The target was a DNA-binding MarR family transcriptional regulator from Bacillota.

Target sequence: MDDIHNSIGYLLNISARLIKRNLDLKLIEFDITTSQWAILKLLSVELTLTQAQIAEKLNSDRATCGSVIDRLTNKKLVLKRMNTADRRAFDISLSQKGIDIVESLTKLASETNKQALQGISECDIETLYKVLHQIANNLEDKTWIGK

Starting minibinder sequence: SEAEERVRELMKELIVYIRHYDENKDEEAREEAKQVAEQFKEAAEELMKSGASAASISKASQAFELVEELVPELNKDEPKVEEFAERLMEIYQQ

The two are predicted to dock like this:
């Protein structure tokens, strides 16, 4: 218990930080931050969303989300079009350049996962996911939510 | 060359860490940035003394000057690093 380097909290923290760092180092070759990647990936699945919908789906405040969307627009990775049902809203979708970069970035994310799991059997990987889900479930306090 | 690759890798790491701090106020990223900034300055000085191309030396020199400004900023109570990240990225992409 006194050896912090063998604690589950330390091991989970360092593993998460190393995986994220590995991905960030790959994303920088495209001048993309993690926040920008999250929006691009979301749009690749949902196709068209308003800024409010993007903020909601990513649990981000609207001002922060708008800033990231504007940066993506300036990079010509997303398109903003006036919403036909509400002219004060904009529909956000991927540009063709955005579609192409998502394919490359998805490949980089896959490479990061592959590197992190190298040398680990498929059975152990399945067990790893089960254990991580169980830990998250054990620590969630749903009775606290009602207070 | 190996020297050029090291400078390039340290510049990438530096940009990543200061952006992490900027987005999340991640103090571990801030401390990592301080260490990488010093390693970068050392690697850049070695490159500038080597027989590297004039283009490589110019790029390293521009980044070195910017990192010299970044180091004291990182030591402030509330560092402002967004502009540094943007300027370093511009140099990196040259």
């Amino acid at each position: 218990m006194d050896d912090i380097h063998n604690s589950i909290g330390y091991l989970l923290n360092i593993s998460a930080r190393l995986i994220k760092r590995n991905l960030d180092l790959k994303l920088i070759e495209f001048d993309i931050t993690t926040s920008q990647w999250a929006i691009l990936k979301l749009l690749s699945v949902e196709l068209t969303l308003t800024q409010a919908q993007i903020a909601e789906k990513l649990n981000s405040d609207r001002a922060t989300c708008g800033s990231v969307i504007d940066r993506l627009t300036n990079k010509k990775l997303v398109l903003k079009r006036m919403n036909t049902a509400d002219r004060r809203a904009f529909d956000i979708s991927l540009s063709q350049k955005g579609i192409d970069i998502v394919e490359s970035l998805t490949k980089l994310a896959s490479e990061t996962n592959k590197q992190a799991l190298q040398g680990i059997s498929e059975c152990d990987i399945e067990t790893l996911y089960k254990v991580l889900h169980q830990i998250a479930n054990n620590l969630e306090d749903k009775t606290w939510i009602g207070k | 060359s190996e020297a050029e690759e090291r400078v390039r890798e340290l510049m990438k790491e530096l940009i990543v860490y200061i952006r992490h701090y900027d987005e999340n106020k991640d103090e571990e990223a801030r401390e990592e940035a301080k260490q990488v900034a010093e390693q970068f300055k050392e690697a850049a000085e070695e490159l500038m003394k080597s027989g590297a191309s004039a283009a490589s030396i110019s790029k390293a020199s521009q980044a070195f000057e910017l990192v010299e400004e970044l180091v004291p900023e990182l030591n402030k109570d509330e560092p402002k690093v967004e502009e540094f990240a943007e300027r370093l990225m511009e140099i990196y992409q040259q």

All structures and effects of edits described here were computed predictions, not measurements.

## Design 1: Glu23Lys

With Glu23Lys, predicted binding to the target dropped sharply. In the starting design, which served as the first reference, Glu23 of binder helix 1 only grazed the target's Thr33 and Ser35. The lysine variant could not be placed reliably on the target. Even this light contact seemed selective, perhaps because a carboxylate can accept hydrogen bonds from those hydroxyl groups and lysine cannot.

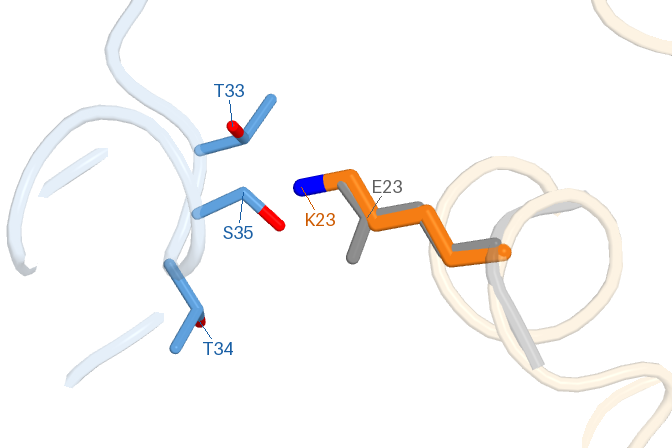
Glu23Lys overlaid on the reference pose near target Thr33, Thr34 and Ser35, with the old side chain in gray, the new one in orange and target residues in blue. The close-ups each come from a single predicted structure, whose polar contacts are dashed; the text follows the consensus of the predictions, so the two can differ.

## Design 2: Glu86Gln

Glu86Gln seemed not to matter for predicted binding. Neither side chain at this helix 4 position kept a contact with the target, so the charge probably contributed little. A salt bridge between binder Glu13 and target Arg21 disappeared without evident cost, and the reference was kept.

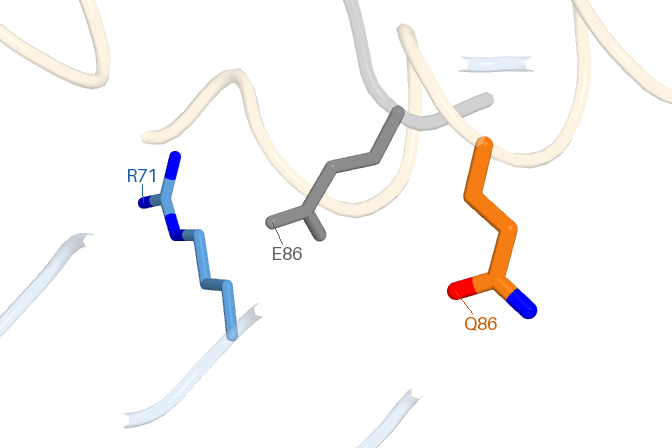
Glu86Gln, shown with target Arg71.

## Design 3: Met89Glu

The Met89Glu variant, built from the reference, was predicted to be a much weaker binder. Met89 in helix 4 had rested against the target's Ile28 and Asp31, whereas glutamate left the binding arrangement uncertain. A likely reason was that it took hydrophobic cover from the isoleucine while bringing a negative charge up to the aspartate.

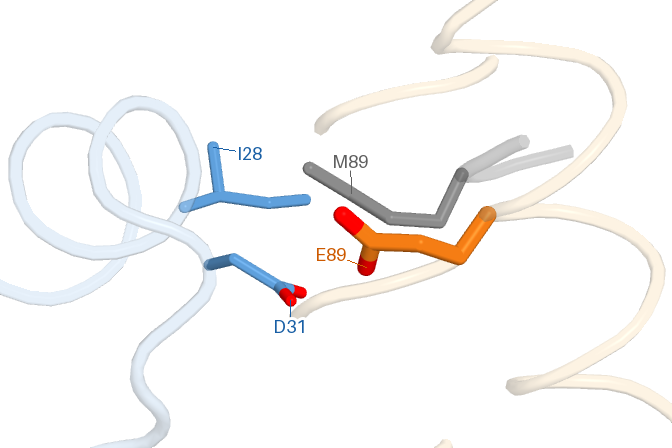
Met89Glu, shown with target Ile28 and Asp31.

## Design 4: Asp26Gln

When introduced into the binder, Asp26Gln had essentially no effect on modelled binding and was not kept. Asp26, in the loop after helix 1, had formed a salt bridge with target Arg17, and glutamine made no lasting contact. However, binder Glu32 now paired with Arg17, which suggested that another acid could cover the loss.

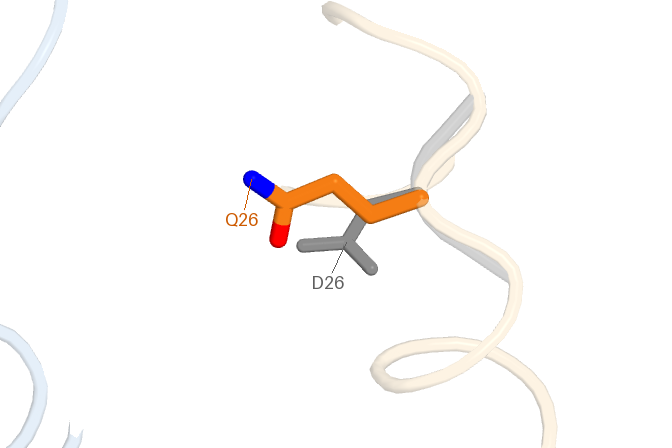
Asp26Gln, with the reference binder overlaid on the new pose and no target residue near enough to draw.

## Design 5: Glu28Asp

Taken alone, the Glu28Asp variant was expected to bind about as tightly as the reference, which stayed in place. Glu28 in helix 2 lay against target Arg17 and formed a salt bridge with it. Aspartate, one carbon shorter, preserved both interactions, probably because the long arginine side chain could adjust.

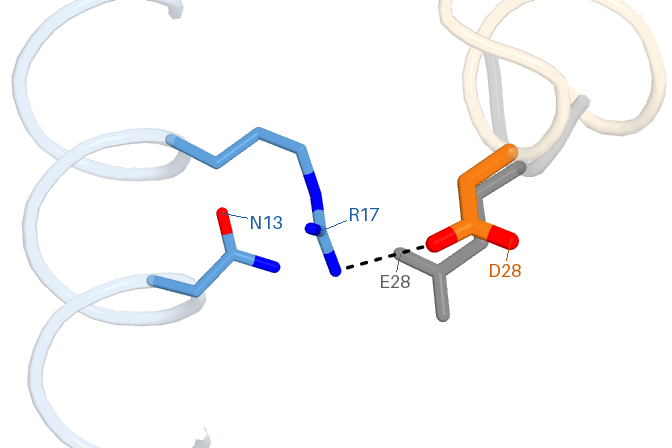
Glu28Asp, shown with target Asn13 and Arg17.

## Design 6: Ala29Trp

No effect on affinity was predicted for Ala29Trp. Alanine at this helix 2 position scarcely reached target Arg17, while tryptophan lay against both Arg17 and Arg21, and binder Glu32 gained a salt bridge to Arg17. Aromatic rings often stack well with arginine, but these added contacts did not translate into a benefit, and the edit was left behind.

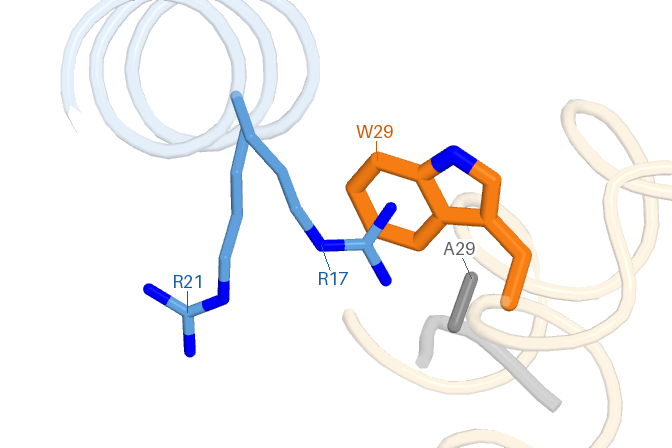
Ala29Trp, shown with target Arg17 and Arg21.

## Design 7: Tyr17His

Given Tyr17His, computed binding stayed level. Tyr17 in helix 1 had both leaned on target Arg21 and hydrogen-bonded to it, and the smaller histidine only brushed it. The tyrosine remained in the reference, although its contact was apparently less important than it looked.

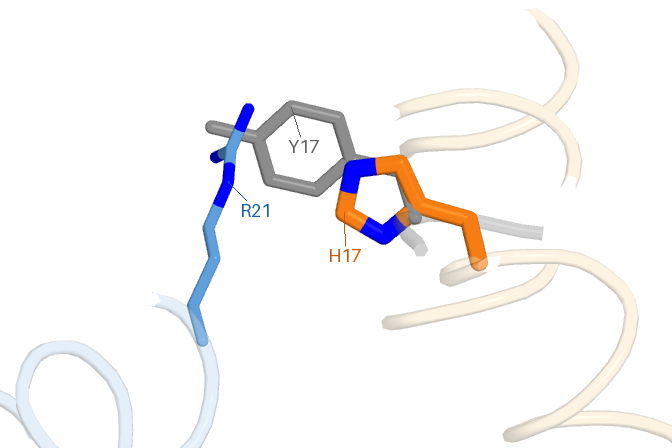
Tyr17His, shown with target Arg21.

## Design 8: Glu23Gln

Glu23Gln seemed to hurt predicted binding. Glutamine is nearly the same shape as the glutamate that skimmed target Thr33 and Ser35, yet no dependable model of the complex emerged. Together with the larger loss for lysine, this pointed to the negative charge as the useful feature: removing it was costly, and reversing it more so.

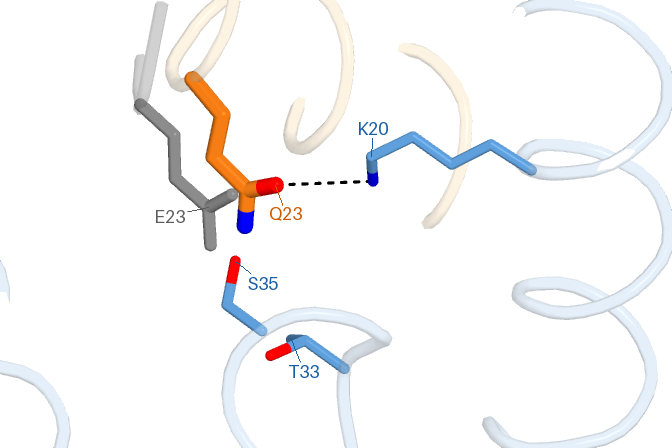
Glu23Gln, shown with target Lys20, Thr33 and Ser35.

## Design 9: Lys12Glu

Built from the reference, the Lys12Glu variant was modelled as neither stronger nor weaker and was not adopted. Lys12 in helix 1 had lain across target Ile28 and formed a salt bridge with target Glu29. Glutamate kept the Ile28 contact but set a like charge beside Glu29.

Target Glu29 also lost its salt bridge with binder Arg8 and its packing with binder Tyr92. Binder His20 lost a hydrogen bond to target Asp24, while binder Glu23 gained contact with target Val68. The level outcome suggested that charge pairing around Glu29 was dispensable here.

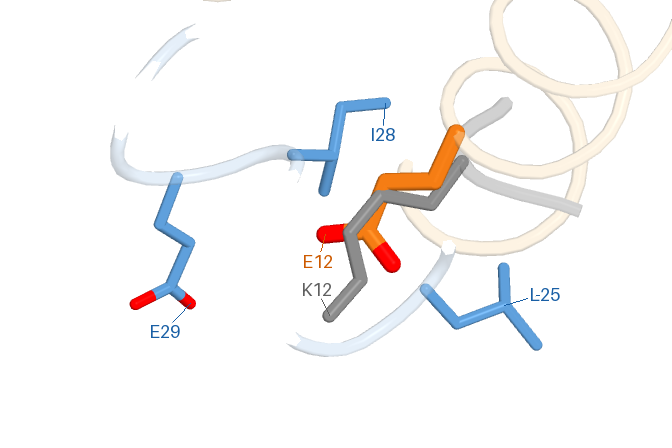
Lys12Glu, shown with target Leu25, Ile28 and Glu29.

## Design 10: Glu86Val

Introducing Glu86Val left predicted binding about where it was, and the reference did not change. Valine, like glutamate and glutamine before it, found no consistent partner on the target. With acidic, polar and hydrophobic side chains all faring alike, binder position 86 appeared to lie outside the working interface.

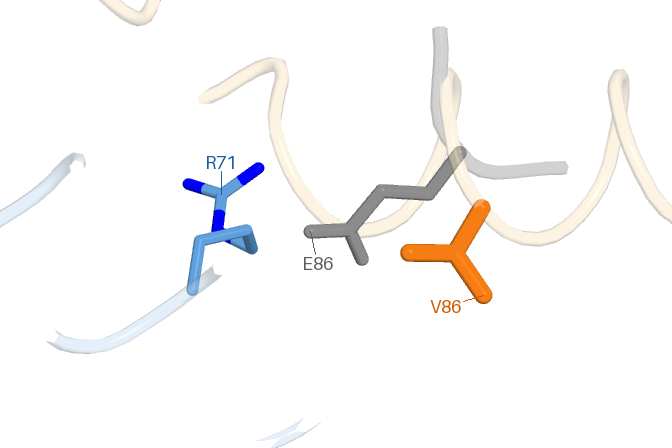
Glu86Val, shown with target Arg71.

## Design 11: Lys12Trp

On its own, Lys12Trp was expected to make binding far weaker than in the reference. Where lysine had engaged target Ile28 and Glu29, tryptophan gave no trustworthy placement of the binder. Losing the salt bridge was an unlikely explanation, since glutamate had been tolerated. More plausibly, a slender, flexible chain fitted against Ile28 and a rigid double ring did not.

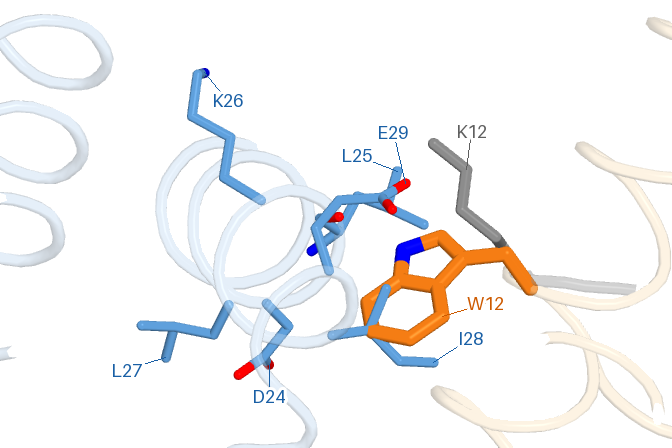
Lys12Trp overlaid on the reference pose, beside the target stretch from Asp24 to Glu29.

## Design 12: Met89Lys

The predicted effect of Met89Lys on affinity was detrimental. Lysine stayed against target Asp31 and added a salt bridge to it, but gave up methionine's contact with target Ile28. Binder Arg8 and Lys12 also lost their bridges to target Glu29, while binder Glu32 gained one to target Arg17. The complementary charge may explain why lysine did less harm than glutamate, but neither seemed able to replace hydrophobic packing.

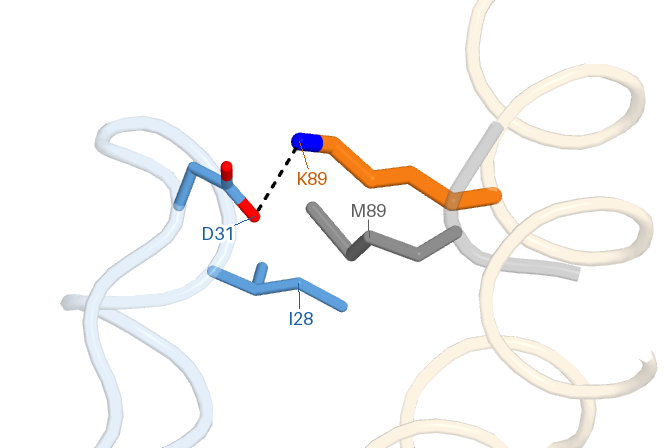
Met89Lys, shown with target Ile28 and Asp31.

## Design 13: Glu82Tyr

With Glu82Tyr, predicted binding rose, and this design became the reference. Glu82 in helix 4 had formed a salt bridge with target Arg71, and tyrosine lay against that arginine instead. A ring offers arginine a broad surface and a possible cation-pi interaction, which may have been worth more than a charge pair competing with water. Elsewhere, binder Glu23 gained contact with target Val68, and binder His20 lost its hydrogen bond to target Asp24. Both shifts had also accompanied the neutral Lys12Glu, making the ring the likelier cause.

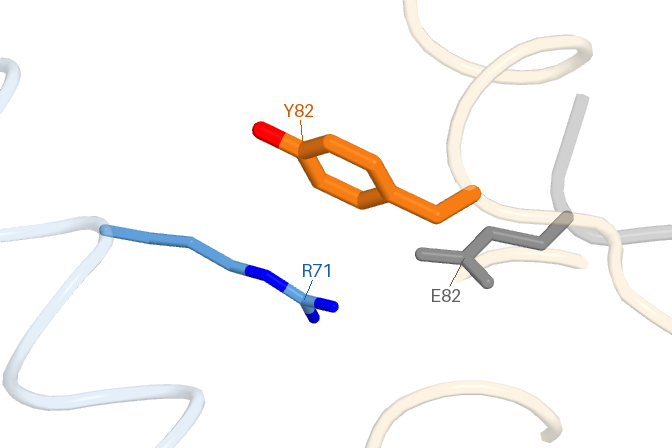
Glu82Tyr, shown with target Arg71.

## Design 14: Glu28Gln

Glu28Gln seemed to help predicted binding, and Glu82Tyr + Glu28Gln became the reference. Glutamine still rested on target Arg17, with a hydrogen bond replacing the salt bridge. Binder Asp26 regained the bridge to Arg17 seen in the starting design, while binder Val16 lost a contact with target Ile28. One reading was that a neutral amide held the arginine without competing with the nearby aspartate.

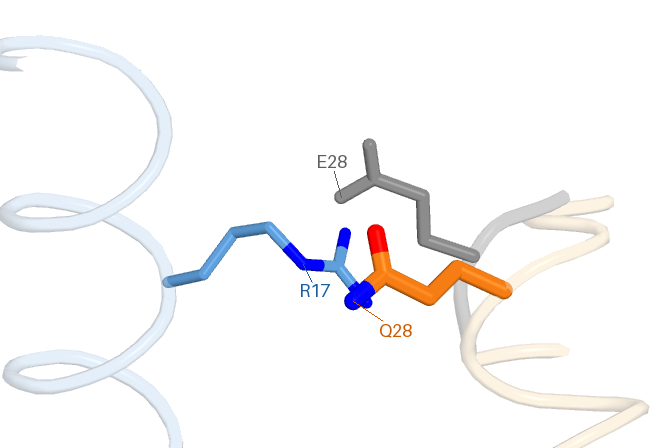
Glu28Gln, shown with target Arg17.

## Design 15: Gln28Met

The Gln28Met variant was built from the new reference and was predicted to be the weaker binder. Methionine maintained the packing against target Arg17 but not the hydrogen bond, and binder Glu13 lost its salt bridge to target Arg21. Being uncharged was apparently not enough at position 28, where glutamine also supplied an oxygen to accept a hydrogen bond.

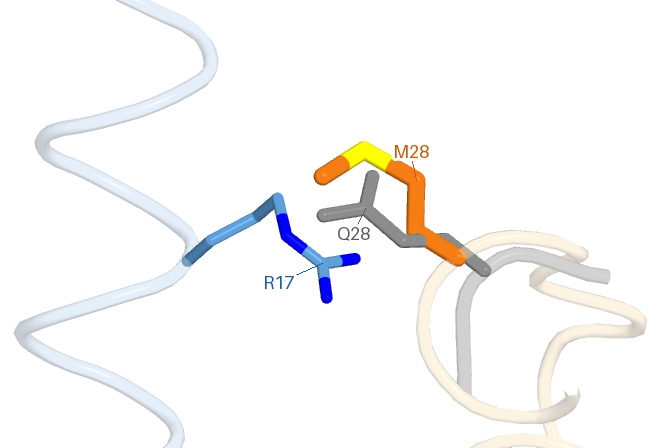
Gln28Met, shown with target Arg17.

## Design 16: Asp22Leu

When introduced into the reference, Asp22Leu severely impaired modelled binding. Asp22 in helix 1 had formed a salt bridge with target Arg71, and leucine found no stable contact. Nearby, binder His20 shifted from target Lys20 to Arg21, binder Glu23 traded its hydrogen bond with target Thr33 for a bridge to Lys20, and binder Glu13 lost its bridge to Arg21. These scattered changes suggested that Asp22 helped to position the whole helix.

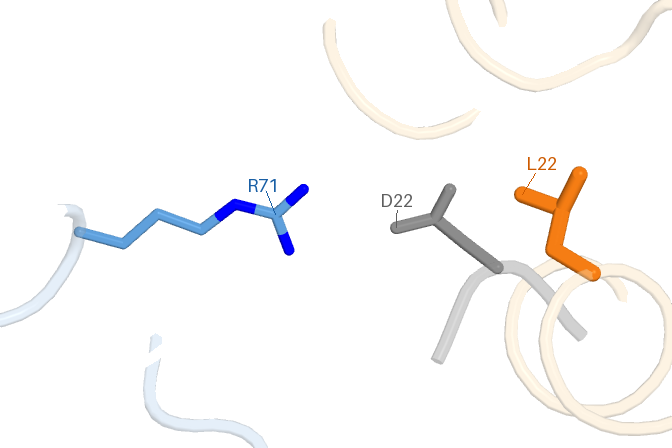
Asp22Leu, shown with target Arg71.

## Design 17: Asp26His

The Asp26His variant was expected to bind much less tightly than the reference. Histidine lost the loop's salt bridge with target Arg17 and made no persistent contact of its own. Glutamine had lost the same bridge harmlessly, but binder Glu28 was still present then, and Glu32 had stepped in. With Gln28 in place, Asp26 may have become the main counter-charge for Arg17, although a cost specific to histidine could not be excluded.

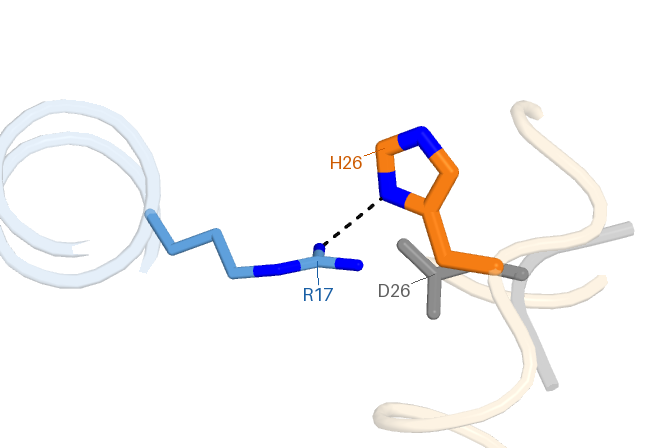
Asp26His, shown with target Arg17.

## Design 18: Asn24Glu

The computed effect of Asn24Glu on affinity was beneficial, and the edit was kept. At the end of helix 1, asparagine had made only glancing contact with target Thr64, and glutamate came just within reach of target Lys20 and Ser35. Attraction to the lysine may have contributed, but such faint contacts did not explain the gain.

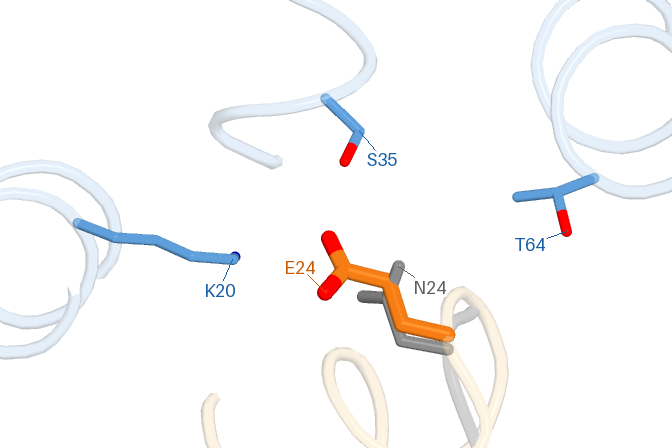
Asn24Glu, shown with target Lys20, Ser35 and Thr64.

## What the target wanted from a binder

The best design was Asn24Glu + Glu28Gln + Glu82Tyr. It had a confidently modelled interface and was predicted to bind far better than the starting design.

Final sequence: SEAEERVRELMKELIVYIRHYDEEKDEQAREEAKQVAEQFKEAAEELMKSGASAASISKASQAFELVEELVPELNKDEPKVYEFAERLMEIYQQ

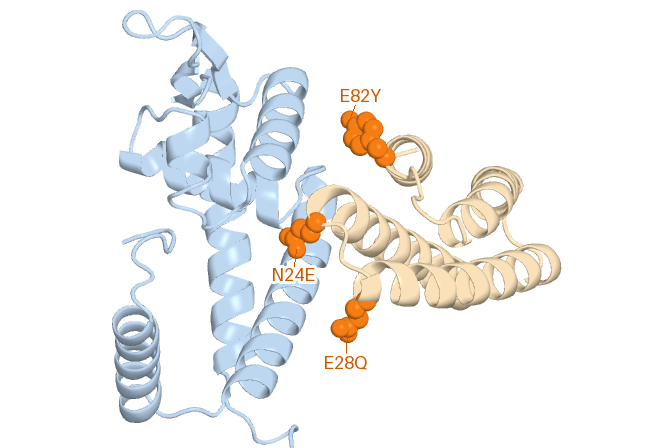
The whole final complex, with the target in pale blue, the binder in pale orange and the side chains of Asn24Glu + Glu28Gln + Glu82Tyr as orange spheres.

The predictions favored hydrophobic cover for target Ile28, supplied by binder Met89, Ile15 and the slender chain of Lys12. Around that patch, they favored acids at the end of binder helix 1 and in the following loop: Asp22 for target Arg71, Glu24 near target Lys20, and Asp26 for target Arg17. Binder Glu23 belonged with these, and in the final model it hydrogen-bonded to target Thr33 and Ser35. Each of the two arginines was best served by an acid together with a neutral partner, the aromatic Tyr82 for Arg71 and the hydrogen-bonding Gln28 for Arg17.

The predictions disfavored either charge at binder position 89, a bulky ring at 12, methionine in place of glutamine at 28, and loss of the acid at 22 or 23, or at 26 once Gln28 was present. Positions 17, 29 and 86 tolerated the edits tried. Binder Arg8, Ile15, Val16, Arg19, His20 and Tyr92 contacted the target but were never edited, so their individual importance remained untested.